# Shaping a minibinder against a thioredoxin-like protein

The starting design is a helical minibinder of 94 residues, set against a thioredoxin-like fold domain-containing protein from Chloroflexota.

Target sequence, possibly a single domain: MKIEILGTGCYKCIQLESLIHEVLRDVRRTDVEIQRIDNERAIRKFMPLDEIPGLIIDGHLVSTARIPDRATLVDWLGTKLEA

Starting binder: SLAPLTRADRRRMRRLERMQRRKWRLMDEMEASLDRNGLGEEYRDMPLDELFRSPAAEKVPAETIRELRALNREVRREARELRRRLEERARRRQ

A model of the two together, with the target as the first chain:
Amino acid sequence: MKIEILGTGCYKCIQLESLIHEVLRDVRRTDVEIQRIDNERAIRKFMPLDEIPGLIIDGHLVSTARIPDRATLVDWLGTKLEA
Amino acid sequence: SLAPLTRADRRRMRRLERMQRRKWRLMDEMEASLDRNGLGEEYRDMPLDELFRSPAAEKVPAETIRELRALNREVRREARELRRRLEERARRRQ
Repeated sequence: MKIEILGTGCYKCIQLESLIHEVLRDVRRTDVEIQRIDNERAIRKFMPLDEIPGLIIDGHLVSTARIPDRATLVDWLGTKLEA
Repeated sequence: SLAPLTRADRRRMRRLERMQRRKWRLMDEMEASLDRNGLGEEYRDMPLDELFRSPAAEKVPAETIRELRALNREVRREARELRRRLEERARRRQ
């Protein structure tokens, strides 16, 4: 599984990254690559800059403009392995 | 859940947000200069650090490049510091 966090280091971006790490730890996943995409020109290819943070899971942009709640992240990060 | 923000952290967050929006305005100015010089398409996807070192930087007003480079550095530093403070507080609560 590959997770890409689209953000420039703002507070919400830091919160999202921290929450993802907490959830991965809670669901006991270790097979995850996490990449930060903090280059604004690269981010603009996926979404407007004023909608950061963005979250991409296995190439799919699943969230913009907010931090998903923990339950949503548990569902996304826990179920992607079953396939 | 996540660590609560102190008053000092909120000040850092607001300052960082202002700097980021200023940076984005300077990026728009730079891109407009590139477009006027026929370089917008060629350099559209180039990361800023690479663009600063490229021939395209010569077609952008020097003051714009200088300000954007400095602000890019400052934004990165402030973002790292905010991250450090939040992570340090989270470790203490564990």

The binder's opening loop, early helix 1 and helix 5 surround target T8, G9, Y11 and I14. Further along helix 1, W24 lies against target E40, L49 and I52, while D28 and E31 face a basic patch formed by target R41 and R44.

All structures here are predictions, and every binding outcome is computed from them, not measured. Each candidate makes replacements in the baseline, the best binder so far, and they carry forward only if it ranks better.

## The basic patch and the surface around target Y11

What does R44→K + L48→F do, given that binder R44 hydrogen-bonds through its backbone to target R41 and L48 rests on that same arginine?

Predicted binding is essentially unchanged. Both contacts persist, probably because a backbone bond needs no particular side chain and phenylalanine can cover the arginine much as leucine does.

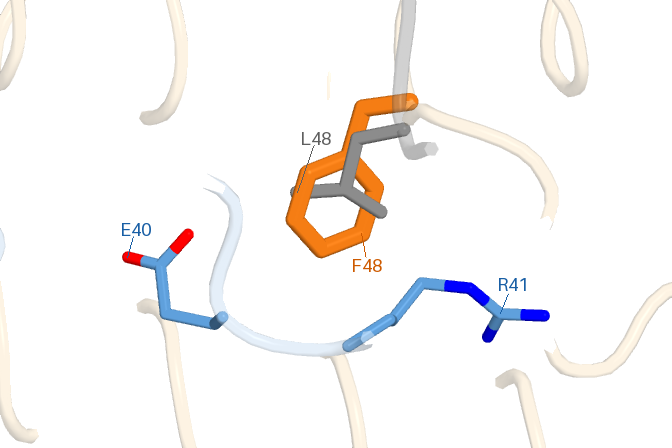
L48→F beside target E40 and R41, with the old side chain gray, the new one orange and target residues blue. Dashes in these pictures mark polar contacts in a single prediction; the text follows the consensus of the predictions, so the two can differ.

Binder Q20 hydrogen-bonds to target T8, and A79 sits against target G9, so what follows from Q20→L + A79→T?

The candidate ranks about level. L20 lies against target T8 and G9, and T79 still meets the glycine. Added packing may offset the lost hydrogen bonds.

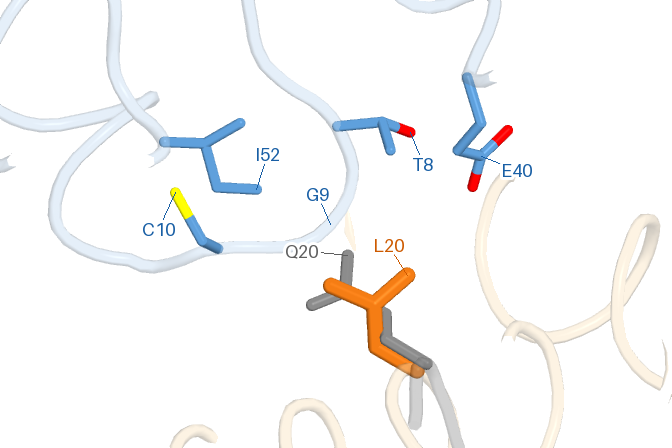
Q20→L near target T8, G9 and C10.

How does L5→F + Y43→E fare, where L5 leans on target Y11 and the Y43 backbone bonds to target R41?

It ranks far worse. The binder cannot be placed reliably, so there are no contacts to explain the loss.

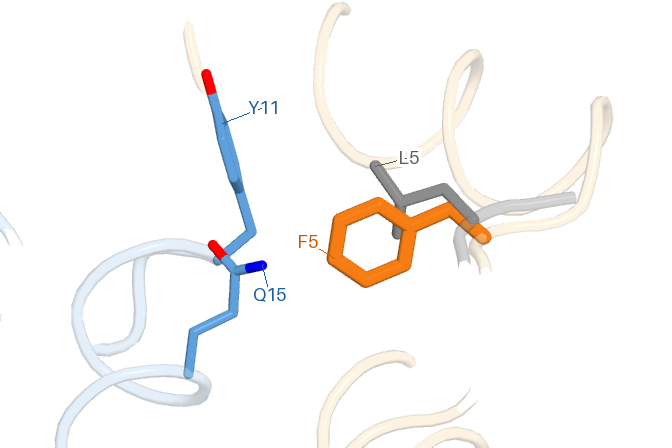
L5→F with target Y11 and Q15.

L16 only grazes target G9 and C10, whereas E31 forms salt bridges with target R41 and R44. What happens with L16→N + E31→K?

Computed binding goes down sharply. N16 remains marginal, K31 finds no lasting partner, and the binder shifts, losing the hydrogen bonds from W24 to target E40 and from Y43 to target R41. A positive charge facing the arginines is a plausible cause, though it is not tested alone.

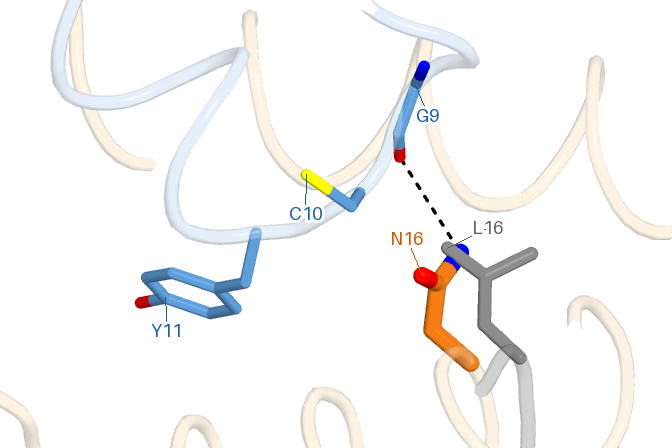
L16→N beside target G9, C10 and Y11.

What about E31→K + V75→Y, which changes the same bridging glutamate and a valine that makes no regular contact with the target?

The modelled interaction gets much weaker, and no dependable arrangement emerges. The shared charge reversal adds to the suspicion about K31, without clearing Y75.

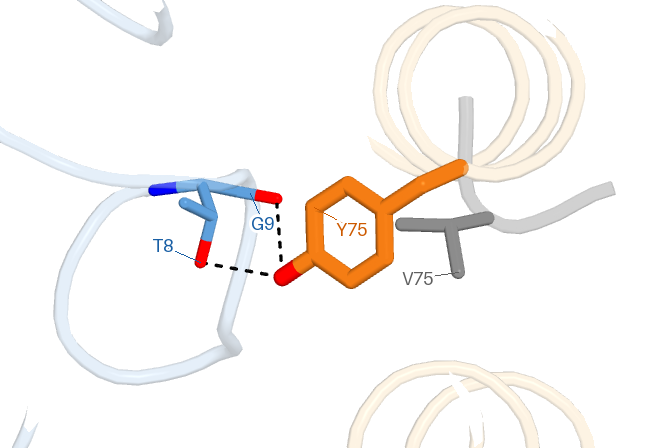
V75→Y near target T8 and G9.

## Helix 5 and its supporting contacts

With L48 on target R41 and L86 covering target Y11 and I14, where does L48→Y + L86→D rank?

It ranks worse than the baseline. Y48 keeps the arginine contact. D86 still meets target I14 and hydrogen-bonds to target S18, but leaves the tyrosine, and W24 loses its hydrogen bond to target E40. A carboxylate may be a poor cover for this hydrophobic surface.

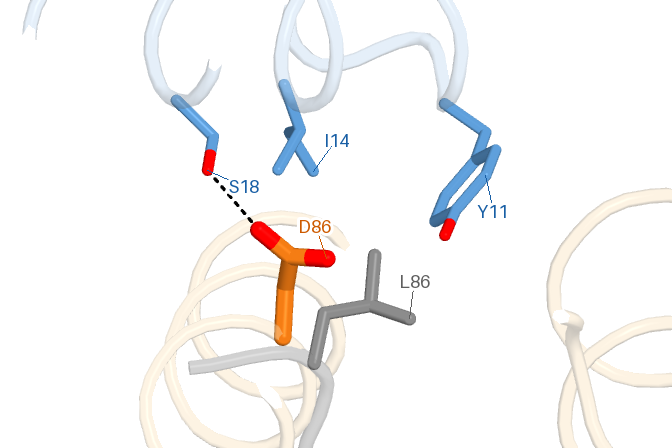
L86→D with target Y11, I14 and S18.

How does L48→D + A79→N affect a design in which those residues lie against target R41 and G9, respectively?

Predicted binding is reduced. N79 stays on the glycine and adds a hydrogen bond to the backbone of target T8. D48 gives up the arginine packing and brings negative charge near target E40, which may outweigh that gain.

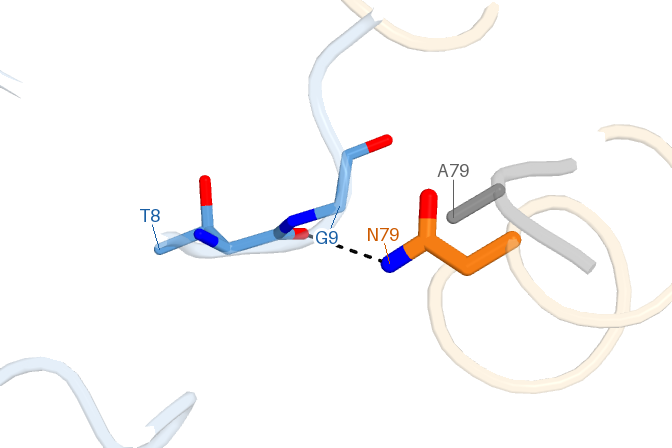
A79→N beside target T8 and G9.

Binder D28 forms a salt bridge with target R44, while R83 lies on target I14, pairs with target E17 and sits near the like charge of target R36. What comes of D28→E + R83→M?

Computed binding goes down. E28 has no stable contact, and M83 touches target I14 and E17 without a charge to offer. Losing the salt bridges probably costs more than the relief of repulsion returns.

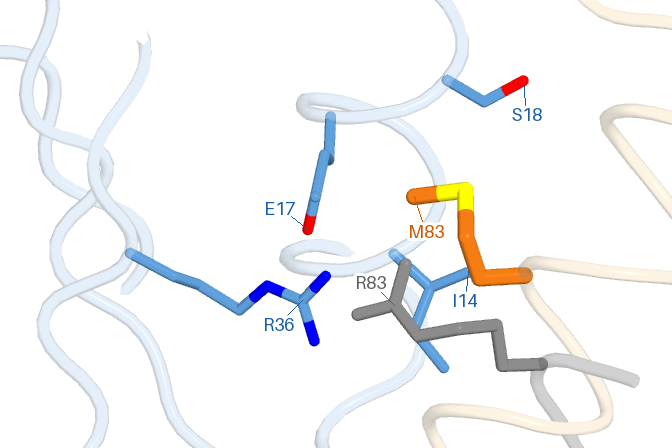
R83→M among target I14, E17, S18 and R36.

## Along helix 1

What is the effect of Q20→R + E31→V, at the glutamine bonded to target T8 and the glutamate paired with target R41 and R44?

Predicted binding is greatly reduced, with no trustworthy placement to inspect. The result fits a need for an acid at binder position 31, although R20 could also contribute.

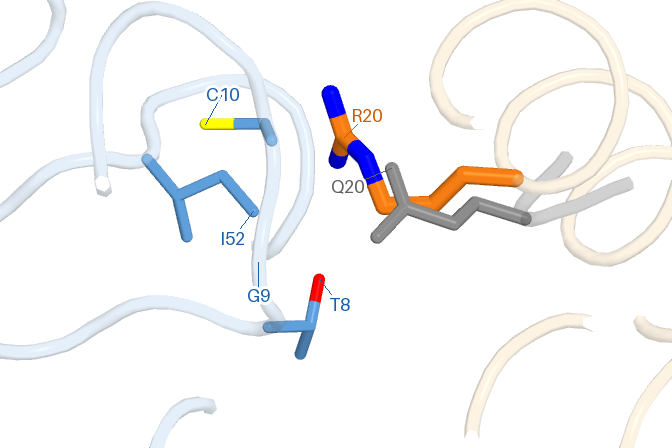
Q20→R near target T8, G9, C10 and I52.

And E31→D + R44→K, involving that same glutamate and the binder arginine whose backbone bonds to target R41?

This candidate ranks better, and both replacements enter the baseline. D31 keeps the salt bridges and K44 keeps the backbone bond, so the contacts do not explain the gain. The shorter acid might lose less freedom on binding, but neither replacement is isolated.

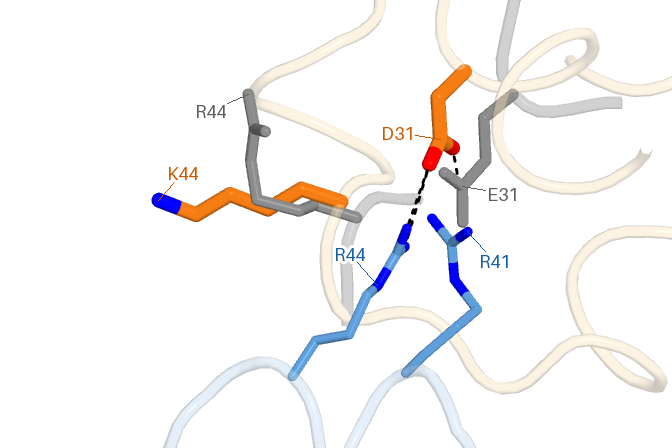
E31→D + R44→K facing target R41 and R44.

M13 rests on target Y11 and Q20 hydrogen-bonds to target T8, so how does M13→N + Q20→M compare?

The modelled interaction gets stronger, and this pair is carried forward too. N13 stays against target Y11 and bonds to its backbone, while M20 settles on target T8 and C10. The binder's A3 backbone also gains a bond to target Y11, and L82 reaches target C10. A closer fit across this region is the likely benefit.

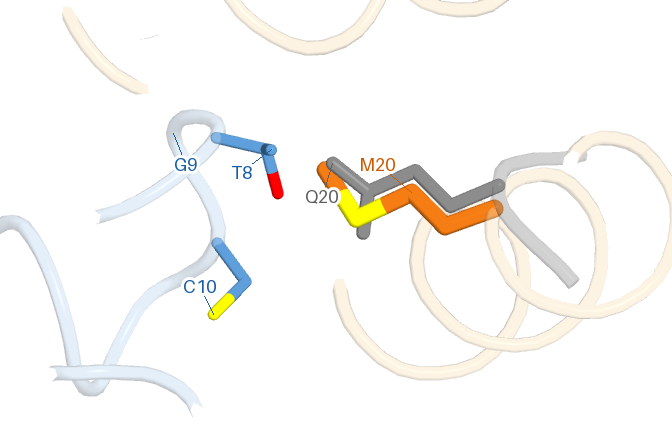
Q20→M with target T8, G9 and C10.

## Around binder W24 and L82

In this baseline, W24 hydrogen-bonds to target E40 and spreads across target E40, L49, D50 and I52, while L51 just brushes target R41. What does W24→E + L51→I bring?

Computed binding falls steeply. E24 retains only target L49, I51 stays peripheral, and M20 leaves target C10. Trading a broad ring for an acid near acidic target residues probably harms both fit and charge balance.

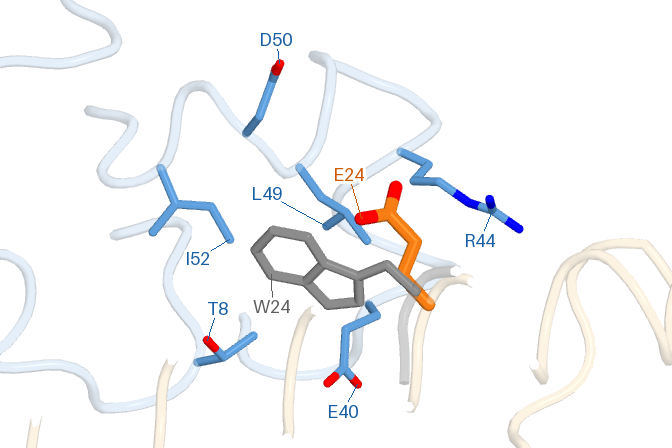
W24→E among target E40, L49, D50 and I52.

How does the design respond to L16→M + L82→K, where L16 skims target G9 and C10 and L82 nestles against target C10 and I14?

It ranks far worse. M16 now rests on target G9, but K82 keeps only target I14, and the binder's opening loop loses contacts with target Y11, I14 and E22. A charge in this nonpolar cluster may unsettle its neighbors.

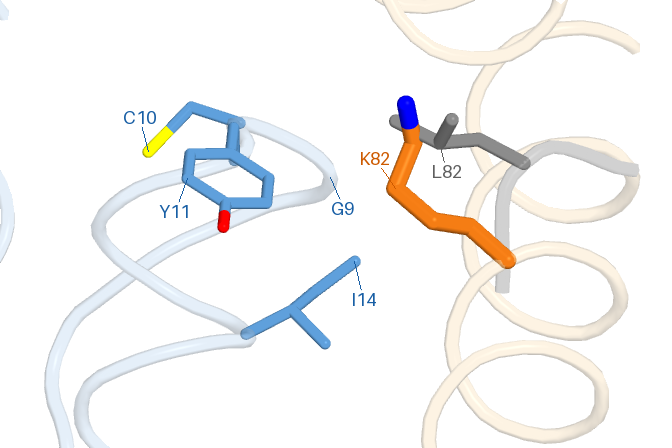
L82→K near target G9, C10, Y11 and I14.

The M46 backbone bonds to target R41, and P47 lies at the fringe of target N39 and R41. What results from M46→E + P47→L?

Computed binding holds about steady, so the baseline stays. The backbone bond survives, L47 remains at the edge, and binder D45 gains a salt bridge with target K45. The replaced side chains seem to matter little.

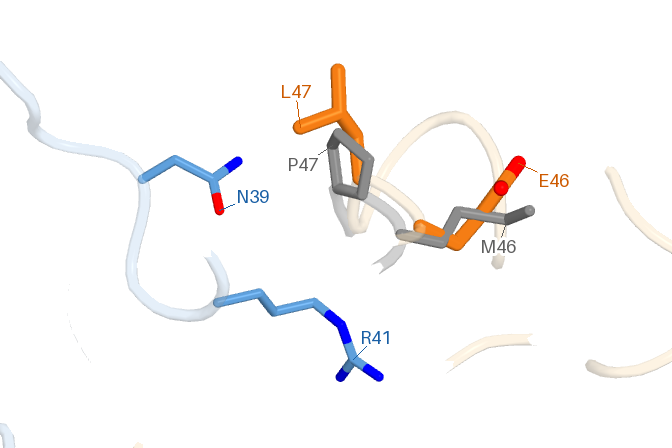
M46→E + P47→L beside target N39 and R41.

What happens under E17→W + W24→L, when binder E17 scarcely reaches target C10 and W24 spans the patch from target E40 to I52?

The modelled interaction becomes far weaker. W17 lies on target C10 and I52, M20 moves from that cysteine to the isoleucine, and L24 holds only target L49. The new tryptophan apparently cannot make up for the old one.

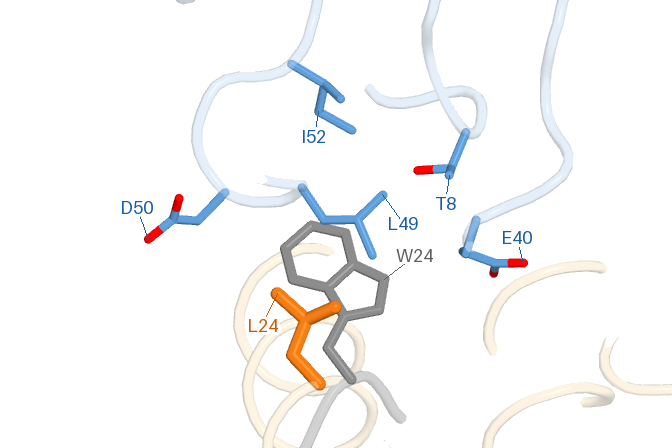
W24→L with target E40, L49, D50 and I52.

Where does W24→E + L82→F land, changing that same tryptophan and the leucine against target C10 and I14?

It ranks far below the baseline. E24 again touches only target L49, F82 meets target Y11 and I14, and A79 comes away from target G9. The repeated result points toward the missing tryptophan, leaving the effect of F82 uncertain.

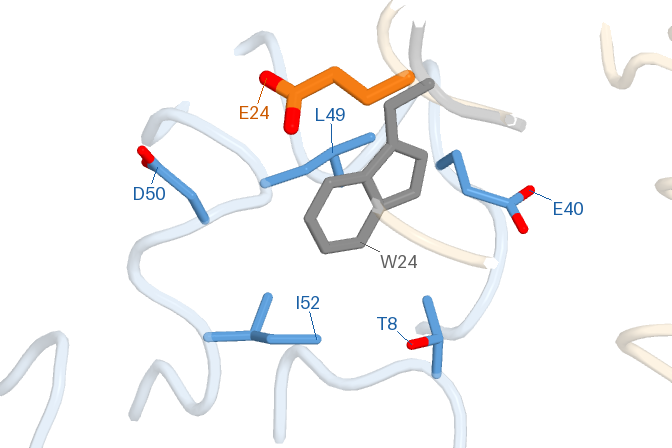
W24→E near target T8, E40, L49, D50 and I52.

With L5 against target Y11 and W24 bonded to target E40 on its broad patch, what does L5→V + W24→H do?

Predicted binding is reduced. V5 keeps the tyrosine contact. H24 preserves the hydrogen bond and packing with target E40 and L49, but misses target D50 and I52, and M20 loses target C10. This partial imitation of tryptophan may explain why the loss is milder than in candidates with glutamate or leucine here.

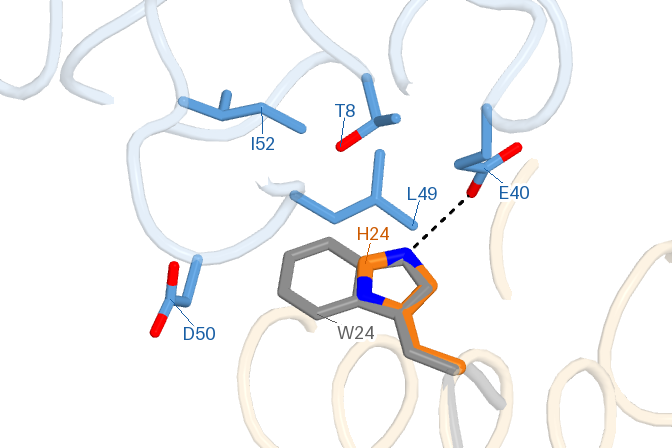
W24→H beside target E40, L49, D50 and I52.

## Helix 5 against target G9 and E17

A79 adjoins target G9, and R83 contacts target I14 and E17 close to target R36, so how does A79→H + R83→H turn out?

Computed binding goes down. H79 packs against and hydrogen-bonds to target T8 and G9, whereas H83 retains only target I14. As with methionine at position 83, the missing salt bridge is a plausible cost.

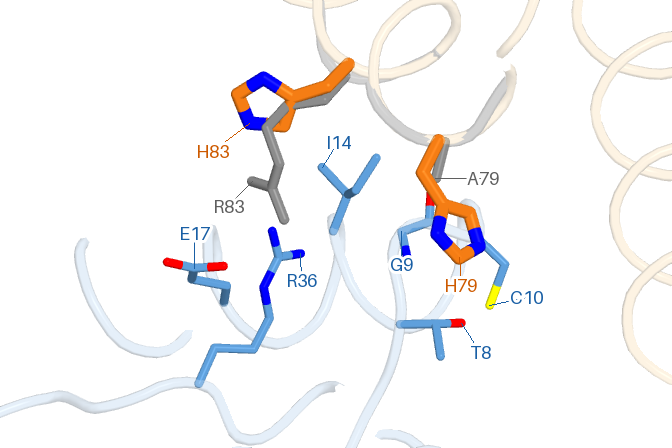
A79→H + R83→H with target T8, G9, I14, E17 and R36.

## The whole interface

The best design carries M13→N + Q20→M + E31→D + R44→K. It ranks far better than the start, and its interface is predicted with confidence.

Final binder: SLAPLTRADRRRNRRLERMMRRKWRLMDEMDASLDRNGLGEEYKDMPLDELFRSPAAEKVPAETIRELRALNREVRREARELRRRLEERARRRQ

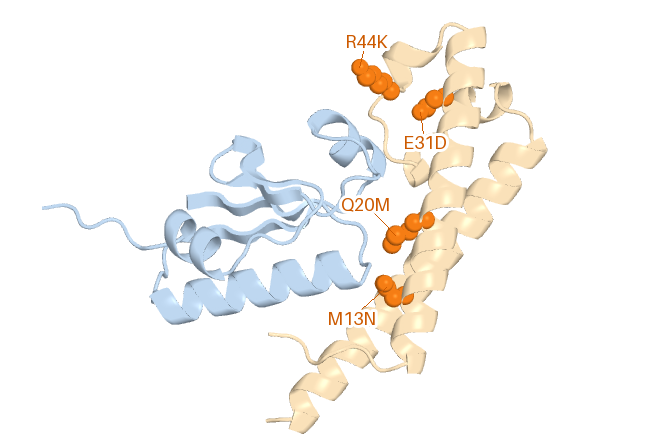
The final complex, with the target pale blue, the binder pale orange and side chains that differ from the start as orange spheres.

The predictions favor tryptophan at binder position 24, bonding to target E40 and reaching target L49, D50 and I52. They favor an acid at 31 facing target R41 and R44, supported by salt bridges from binder D28 and R83. Over target C10, Y11 and I14, they favor leucines at 82 and 86, together with the pairing of N13 and M20. Binder positions 44 and 46 bond through the backbone and accept the side chains tried, while 48 accepts leucine or phenylalanine.

Because replacements come in pairs, these preferences remain inferences. The predictions argue against a smaller residue at 24, removing the acid at 31, giving up the salt bridges at 28 and 83, an acid at 48, and charged side chains at 82 or 86.